The starting design is a 120-residue nanobody directed at heme oxygenase, a heme-degrading enzyme, here from Pseudomonadota.

Target: MTTDPHHDVMEALRRGTAQAHARLEESLGLLDGVPSRSRFVTFLERLYGFHVSVEPALLDQQGCGSFFLARQRVGLLEADLIALGRSPDDVRALPRCPGAPALARSDGAATGTLYVLEGSTLGGRVIARALAGLPWLPQDGLRSFDPYGAETGMRWRDFGTFAREVQASTGTTPILRGAQACFALLTDWLRPAYQT

Starting nanobody: QVKLQQSGGGLVQPGGSLRLSCAASESIFSGNPMGWYRQAPGNQRELVATIFFNGSTNYADSVKGRFTISRDNAKNTVYLQMNNLEPGDTAVYYCNLIKLGYFSPGKAYWGQGTQVTVSS

In silico complex, binder last:
């Protein structure tokens, strides 16, 4: 019963996004060298633009809004950017990602998008530890990397439960296509931060 | 493409010392965790030591105080100094590098393995 991967949306997501995920990580190369302050800030600025665009749509989406309420990252990204020397006005003026709201237009798309966002919390704690001690990076400039602290594992398991509930009504395909679309949009949107 | 080339190892008497080396084929991100694992016949591969960019280290209880991990970022090389070796340290030793990813826990790369044998 628990060994049927075709019934598990989380396994389908992992398998069906693996190529897009790997391409994004290879292009981004965030830690393929000690990151410069400017590239790290650019990465956070592009992430902010994505999150500030998609999060209102996720909050308004009937199927996921209450689940997403305690999972917002925009405030943490803004705090990190301010700690790294941006003014609140600079942050407010950052470009928004125009394709991001469409990622939350349906239960399936929103759930696939959440797979990508919640999945990024799994590695963030390790990255924060790896970057600790850089002279230009204050400790309070990494809050968005570890939004859940010790609860990260529990929050990921809770997402799995949520995704399986959505799968029961939408099937797997809309959720998978949502996650793939999210990776594709991020791949394009994060280009200014790519390792060159 | 990351390629890890190991050297060192061999046969040593109990109480002896060995130093293992692991060089990356290209300049690698010094912030990526590097480490050593070992595998004795019939056993699972187990962590021996890890080193992070900030110099922090983690050791398996069984080797703490006897083994020291270090890295030379100019040479893209990680080392494992093994002192006071015991027959229980006999294993194939693998270095690894975890290439961290923002959207995932990271991808592991492994060296080819180096035999260490502590004869009783």

Numbering runs sequentially along each chain rather than following an antibody scheme. The nanobody's CDR3 loop reaches in among the target's helices, where its Tyr102 and Phe103 meet largely hydrophobic side chains. CDR2 lies beside target Arg129 and Val34, and CDR1 approaches the loop around target Leu31.

Every structure and change in binding here is computed rather than measured. Each design makes replacements in the reference, meaning the best nanobody so far.

## Design 1: Ser30Asp and Phe103Ile

Problem: Ser30 only grazes target Val34, while Phe103 nestles against target Leu24, Glu25, Phe183, Leu186 and Leu190. Do Ser30Asp and Phe103Ile weaken or strengthen the grip?

Solution: They are predicted to weaken it greatly, and no reliable binding arrangement emerges. Isoleucine may fill the pocket less well than a flat ring, though the new aspartate could also contribute.

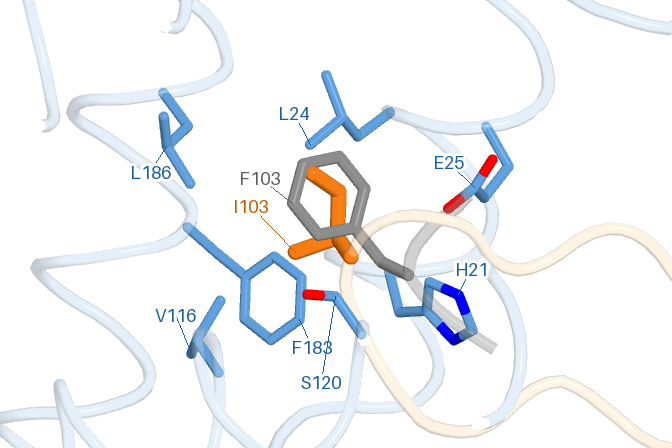
Phe103Ile near target Leu24, Phe183 and Leu186, with the old side chain gray, the new one orange and target residues blue. Dashes in these pictures mark polar contacts in a single prediction; a bond that most other predictions lack is treated as absent in the text.

## Design 2: Asn58Asp and Gly101Arg

Problem: Asn58 has no lasting contact, and Gly101 brushes target Glu25, Gly123 and Ile127. Do Asn58Asp and Gly101Arg undermine what the reference does well?

Solution: No, they build on it in the prediction, and this becomes the reference. Asp58 forms a salt bridge with target Arg129, and Arg101 lies against target Glu25. Each places a charge near its opposite, so either could be helping.

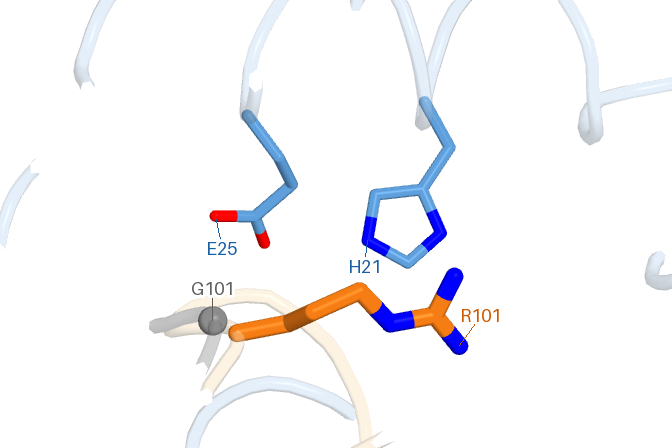
Gly101Arg beside target His21 and Glu25.

## Design 3: Arg101Gly and Pro105Asp

Problem: Arg101 rests on target Glu25, and Pro105 on target Leu122. Would a variant with Arg101Gly and Pro105Asp bind less well?

Solution: Yes, it is expected to bind less well. Glycine hardly reaches Glu25, and Asp105 finds no stable partner. Either loss could matter, and removing proline may also loosen the loop.

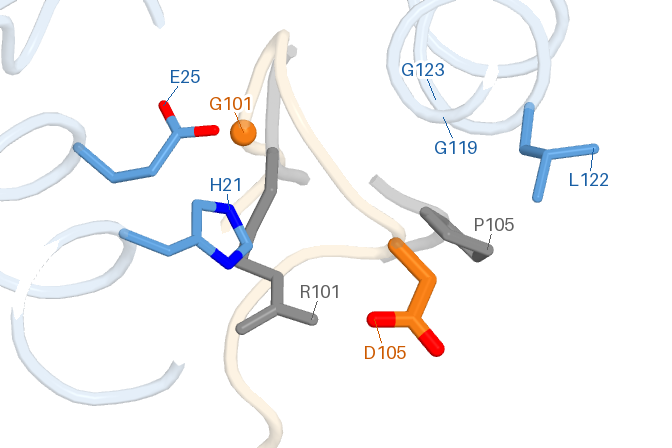
Arg101Gly and Pro105Asp near target Glu25 and Leu122.

## Design 4: Arg101Thr and Phe103Leu

Problem: Arg101 contacts target Glu25, and Phe103 sits among target Leu24, Val116, Phe183, Leu186 and Leu190. Following Arg101Thr and Phe103Leu, how does binding compare?

Solution: Predicted binding is far worse, with no dependable placement on the target. Leucine is hydrophobic but smaller than phenylalanine and may leave a gap, although arginine's loss clouds the comparison.

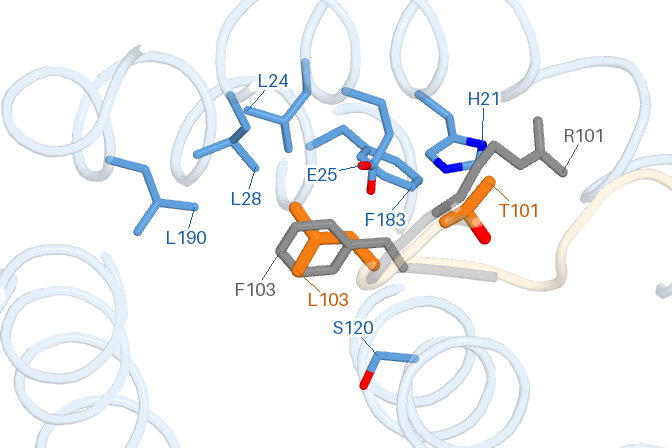
Arg101Thr and Phe103Leu near target Leu24, Glu25 and Phe183.

## Design 5: Ser56Arg and Phe103Leu

Problem: Ser56 lightly touches target Arg129, and Phe103 occupies its hydrophobic pocket. Could Ser56Arg and Phe103Leu cost the nanobody some grip?

Solution: Yes, the modelled grip loosens sharply, and the complex is again uncertain. Leu103 has now fared badly with different partners, which casts suspicion on it. Still, Arg56 could itself be repelled by target Arg129.

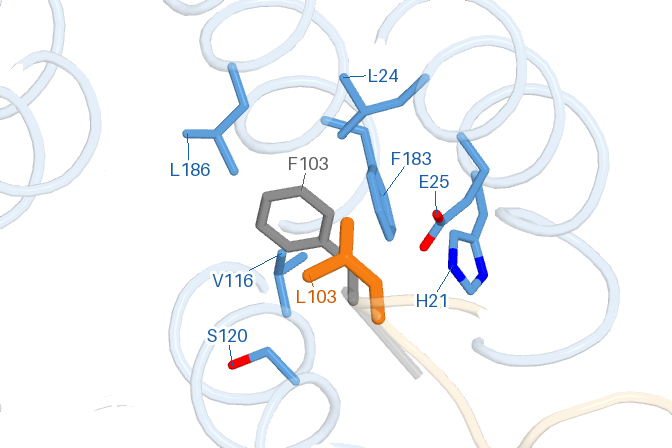
Phe103Leu among target Leu24, Val116, Phe183 and Leu186.

## Design 6: Phe53Tyr and Phe103His

Problem: Phe53 leans on target Val34, and Phe103 on the pocket around target Leu24 and Phe183. Do Phe53Tyr and Phe103His weaken or strengthen the grip?

Solution: They weaken the predicted grip severely, leaving no trustworthy docking position. Histidine keeps a ring, but a smaller, polar one that probably suits these greasy surroundings poorly. The effect of Tyr53 cannot be separated out.

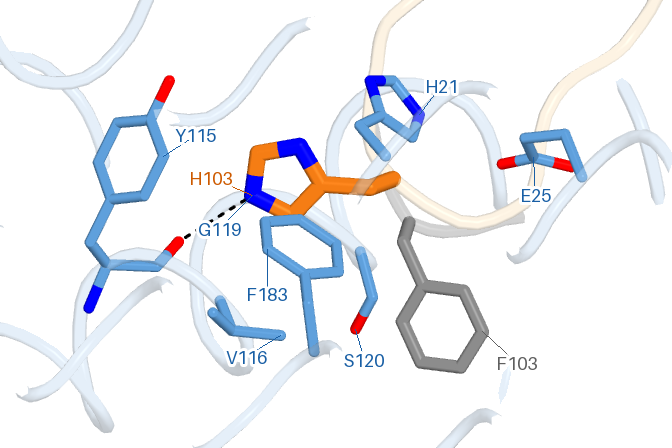
Phe103His near target Val116, Ser120 and Phe183.

## Design 7: Gly31Leu

Problem: The nanobody's Gly31, in CDR1, makes only glancing contact with the target's Leu31. Does Gly31Leu undermine the existing interface?

Solution: No, it brings a large predicted gain and becomes the reference. The new leucine settles against target Leu31, Gly33, Ala130 and Leu131, probably covering a hydrophobic patch that glycine left open. This replacement alone earns the credit, even though Tyr102 loses touch with target Ile127, and Phe103 with target Phe183.

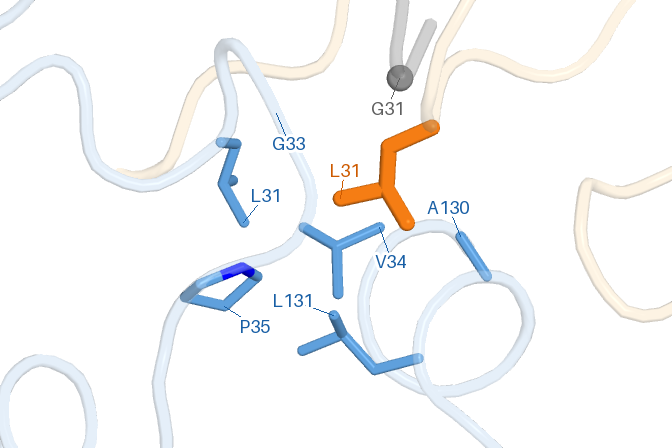
Gly31Leu facing target Leu31, Gly33, Ala130 and Leu131.

## Design 8: Phe52Glu and Tyr102Asp

Problem: Phe52 covers target Arg129 and Ala130. Tyr102 fits against target Phe43, Leu47, Ser120 and Phe145, and hydrogen-bonds to target Arg73. Would a variant with Phe52Glu and Tyr102Asp bind less well?

Solution: Yes, far less well by prediction, with no convincing fit. Acids might seem to suit the nearby arginines, but both replacements remove broad rings, and burying aspartate among hydrophobic residues is probably costly.

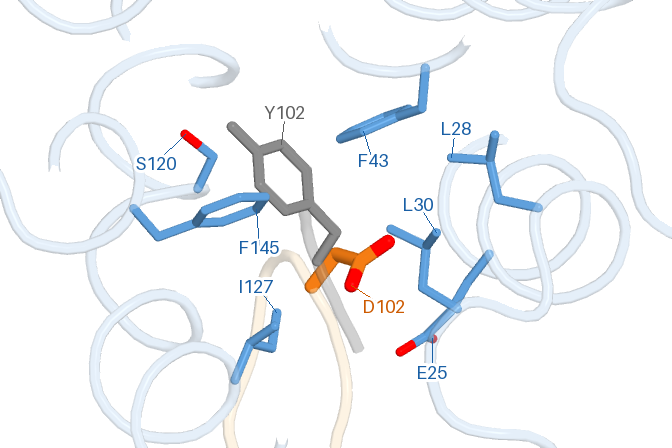
Tyr102Asp near target Phe43, Ser120 and Phe145.

## Design 9: Leu31Met and Asp58Phe

Problem: The nanobody's Leu31 covers target Leu31, Gly33, Ala130 and Leu131, while Asp58 pairs with target Arg129. Following Leu31Met and Asp58Phe, how does binding compare?

Solution: It is computed to be worse. Met31 still finds hydrophobic company in target Val34, Ala130 and Leu131, but Phe58 has no steady partner. Arg129 loses both the salt bridge and a hydrogen bond from the nanobody's Ser56, a plausible cause, though methionine may share it.

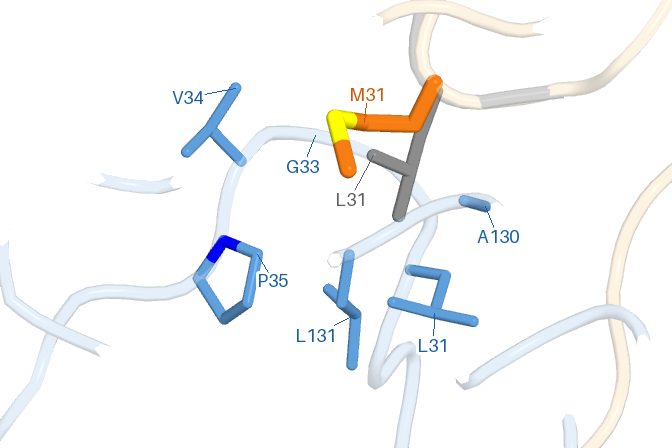
Leu31Met beside target Val34, Ala130 and Leu131.

## Design 10: Tyr102Leu

Problem: Tyr102 bonds to target Arg73 and lies against target Phe43, Leu47, Ser120 and Phe145. Could Tyr102Leu cost some grip?

Solution: No, the predicted grip stays about the same, and the reference keeps tyrosine. Leucine preserves the backbone hydrogen bond to target Glu25 and contacts target Leu28, Leu30, Leu31 and Phe43. The Arg73 bond therefore seems dispensable when other hydrophobic contacts are available.

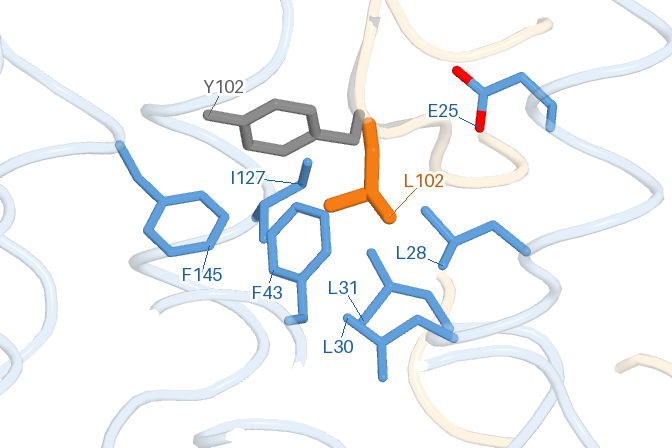
Tyr102Leu among target Leu28, Leu30, Leu31 and Phe43.

## Design 11: Asn54Lys and Arg101Ser

Problem: Asn54 hydrogen-bonds to the backbone of target Arg129 and Ala132, and Arg101 lies along target Glu25. Do Asn54Lys and Arg101Ser weaken or strengthen the grip?

Solution: They weaken it in the model. Lys54 merely rests against target Gly133, while Ser101 hydrogen-bonds to Glu25. That new bond apparently cannot make up for losing asparagine's backbone bonds and arginine's long, charged side chain.

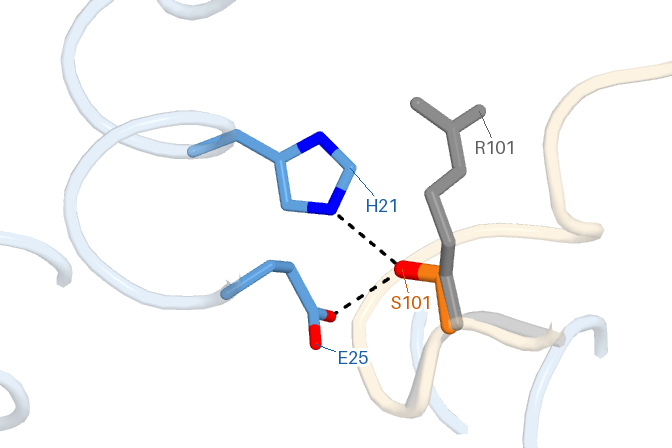
Arg101Ser beside target His21 and Glu25.

## Design 12: Phe52Trp and Ser56Gln

Problem: Phe52 lies over target Arg129 and Ala130, and Ser56 hydrogen-bonds to that arginine. Do Phe52Trp and Ser56Gln undermine this arrangement?

Solution: No, predicted binding keeps pace, and the reference stands. Trp52 extends to target Val126 and Gln56 maintains the hydrogen bond, but the nanobody's Asn54 loses its bond to the Arg129 backbone. Gains and losses may simply cancel.

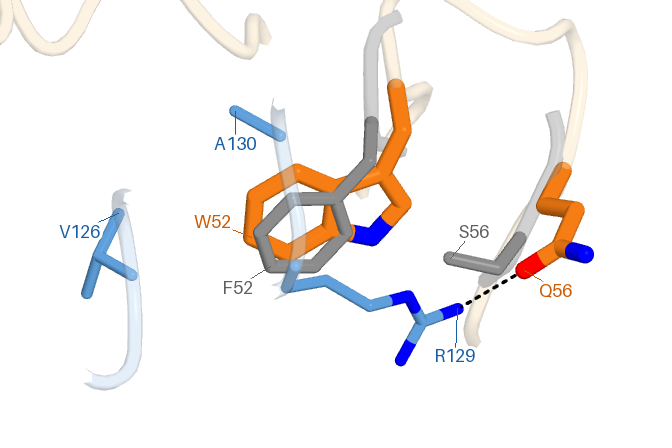
Phe52Trp and Ser56Gln near target Val126, Arg129 and Ala130.

## Design 13: Phe29Ser and Lys107Ile

Problem: Neither Phe29 nor Lys107 touches the target consistently. Would a variant with Phe29Ser and Lys107Ile bind less well?

Solution: No, it is predicted to bind better and becomes the reference. Ser29 only skims target Asp32, Gly33 and Val34, and Ile107 has no regular contact. Elsewhere, Phe103 gains target His21 and the nanobody's Leu31 loses target Gly33. These contacts do not explain the improvement.

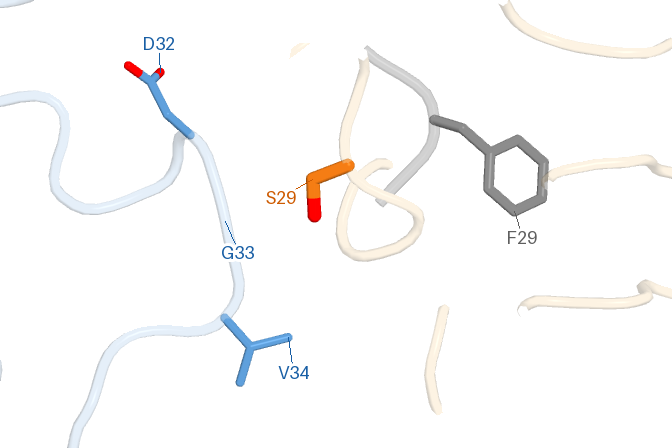
Phe29Ser near target Asp32, Gly33 and Val34.

## Design 14: Asn32His, Phe53Gly and Ser104Gly

Problem: Asn32 now only brushes target Leu31, Phe53 rests on target Val34, and Ser104 grazes target His21, Glu25, Gly119 and Gly123. Following Asn32His, Phe53Gly and Ser104Gly, how does binding compare?

Solution: Computed binding is better, giving a new reference. His32 hydrogen-bonds to the backbone of target Leu31, Gly53 gives up Val34, and Gly104 makes only light contact. Meanwhile, Phe52 reaches target Val126 and Phe103 reaches target Phe43. The glycines may let the loops settle, but no single replacement can be credited.

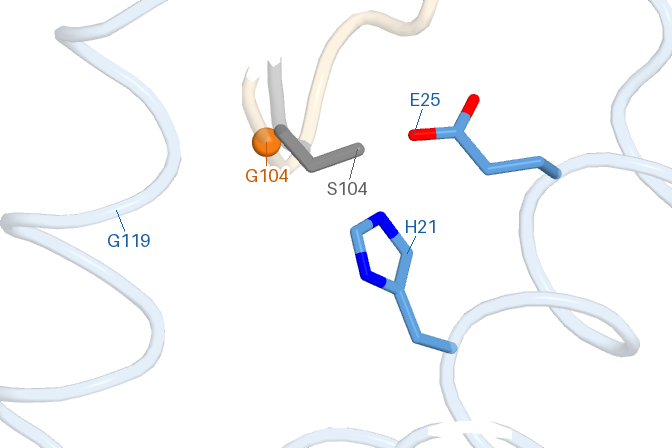
Ser104Gly near target His21, Glu25 and Gly119.

## Design 15: Ser29Lys and Leu31Trp

Problem: Ser29 skims the target loop from Asp32 to Val34, and the nanobody's Leu31 fits against target Leu31, Gly33 and Ala130. Could Ser29Lys and Leu31Trp cost some grip?

Solution: Yes, the predicted grip loosens greatly. Lys29 makes no lasting contact, yet Trp31 spreads over target Leu31, Val34, Pro35, Ala130, Leu131 and Leu134. Its bulk may displace other parts of the nanobody: His32 trades its bond to the target backbone for one to target Asp32, and Phe52 leaves target Val126. Lysine could also be responsible.

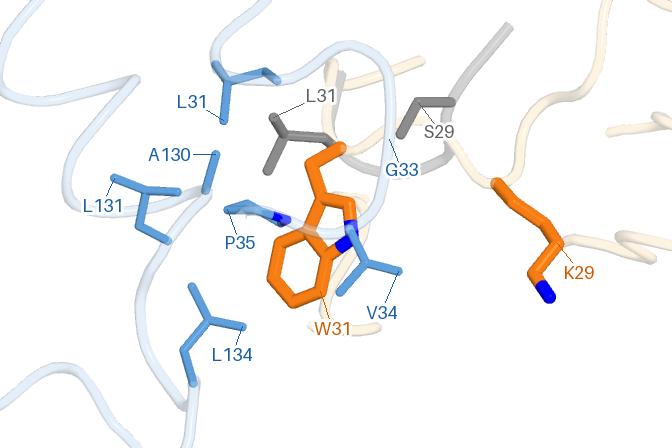
Ser29Lys and Leu31Trp near target Leu31, Val34, Pro35 and Leu131.

## Design 16: Thr57Asn, Asp58Tyr and Arg101Phe

Problem: Thr57 scarcely reaches target Arg129, Asp58 forms a salt bridge with it, and Arg101 contacts target Glu25. Do Thr57Asn, Asp58Tyr and Arg101Phe weaken or strengthen the grip?

Solution: They are predicted to weaken it. Asn57 gains a hydrogen bond to Arg129 through its backbone and Phe101 still lies against Glu25, but Tyr58 has no stable contact. Losing the complementary charges at both sites is a likely explanation.

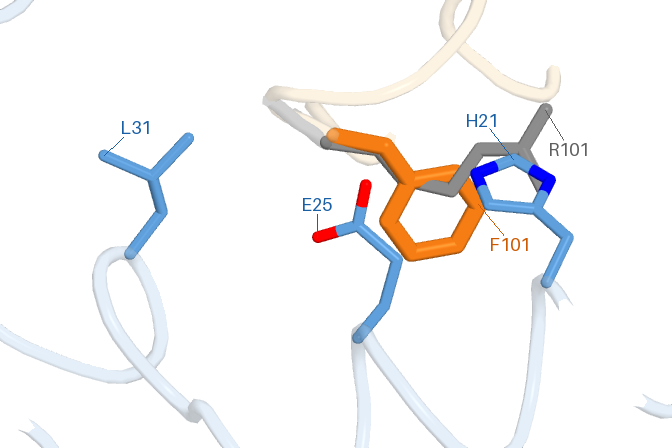
Arg101Phe near target His21, Glu25 and Leu31.

## What this target wants

Design 14 is the best overall, with a confidently modelled interface and far better predicted binding than the start. It carries Phe29Ser, Gly31Leu, Asn32His, Phe53Gly, Asn58Asp, Gly101Arg, Ser104Gly and Lys107Ile.

Final nanobody: QVKLQQSGGGLVQPGGSLRLSCAASESISSLHPMGWYRQAPGNQRELVATIFGNGSTDYADSVKGRFTISRDNAKNTVYLQMNNLEPGDTAVYYCNLIKLRYFGPGIAYWGQGTQVTVSS

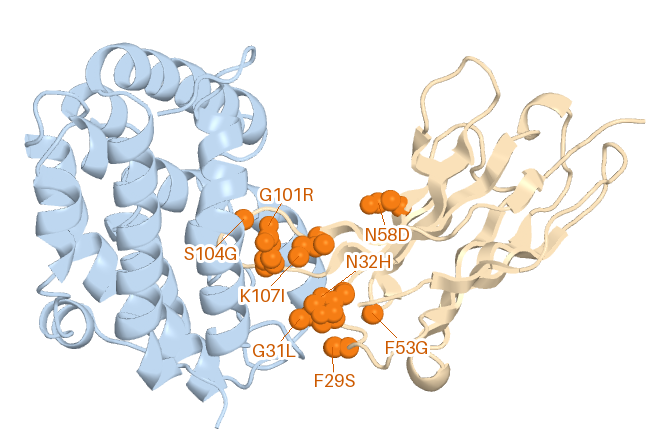
The final complex, with the target pale blue, the nanobody pale orange and side chains that differ from the start as orange spheres.

The predictions favor a hydrophobic CDR3. The nanobody's Phe103 fills the pocket by target Leu24, Leu186 and Leu190, and every design replacing it fares far worse, though always alongside another change. Position 102 accepts tyrosine or leucine, flanked by Leu100 and Pro105. In CDR1, leucine at position 31 gives the clearest single gain, covering the patch by target Leu31 and Ala130.

Around these anchors, the predictions favor matched charges: the nanobody's Asp58 opposite target Arg129, and its Arg101 beside target Glu25. An aromatic ring at position 52 and hydrogen bonds from His32, Asn54 and Ser56 complete the interface.

On the evidence of combined replacements, the predictions discourage smaller or polar residues at 103, acids at 52 and 102, and giving up the charges at 58 and 101. They also caution against bulk for its own sake, since the design with tryptophan at 31 touches more of the target yet is expected to bind far worse.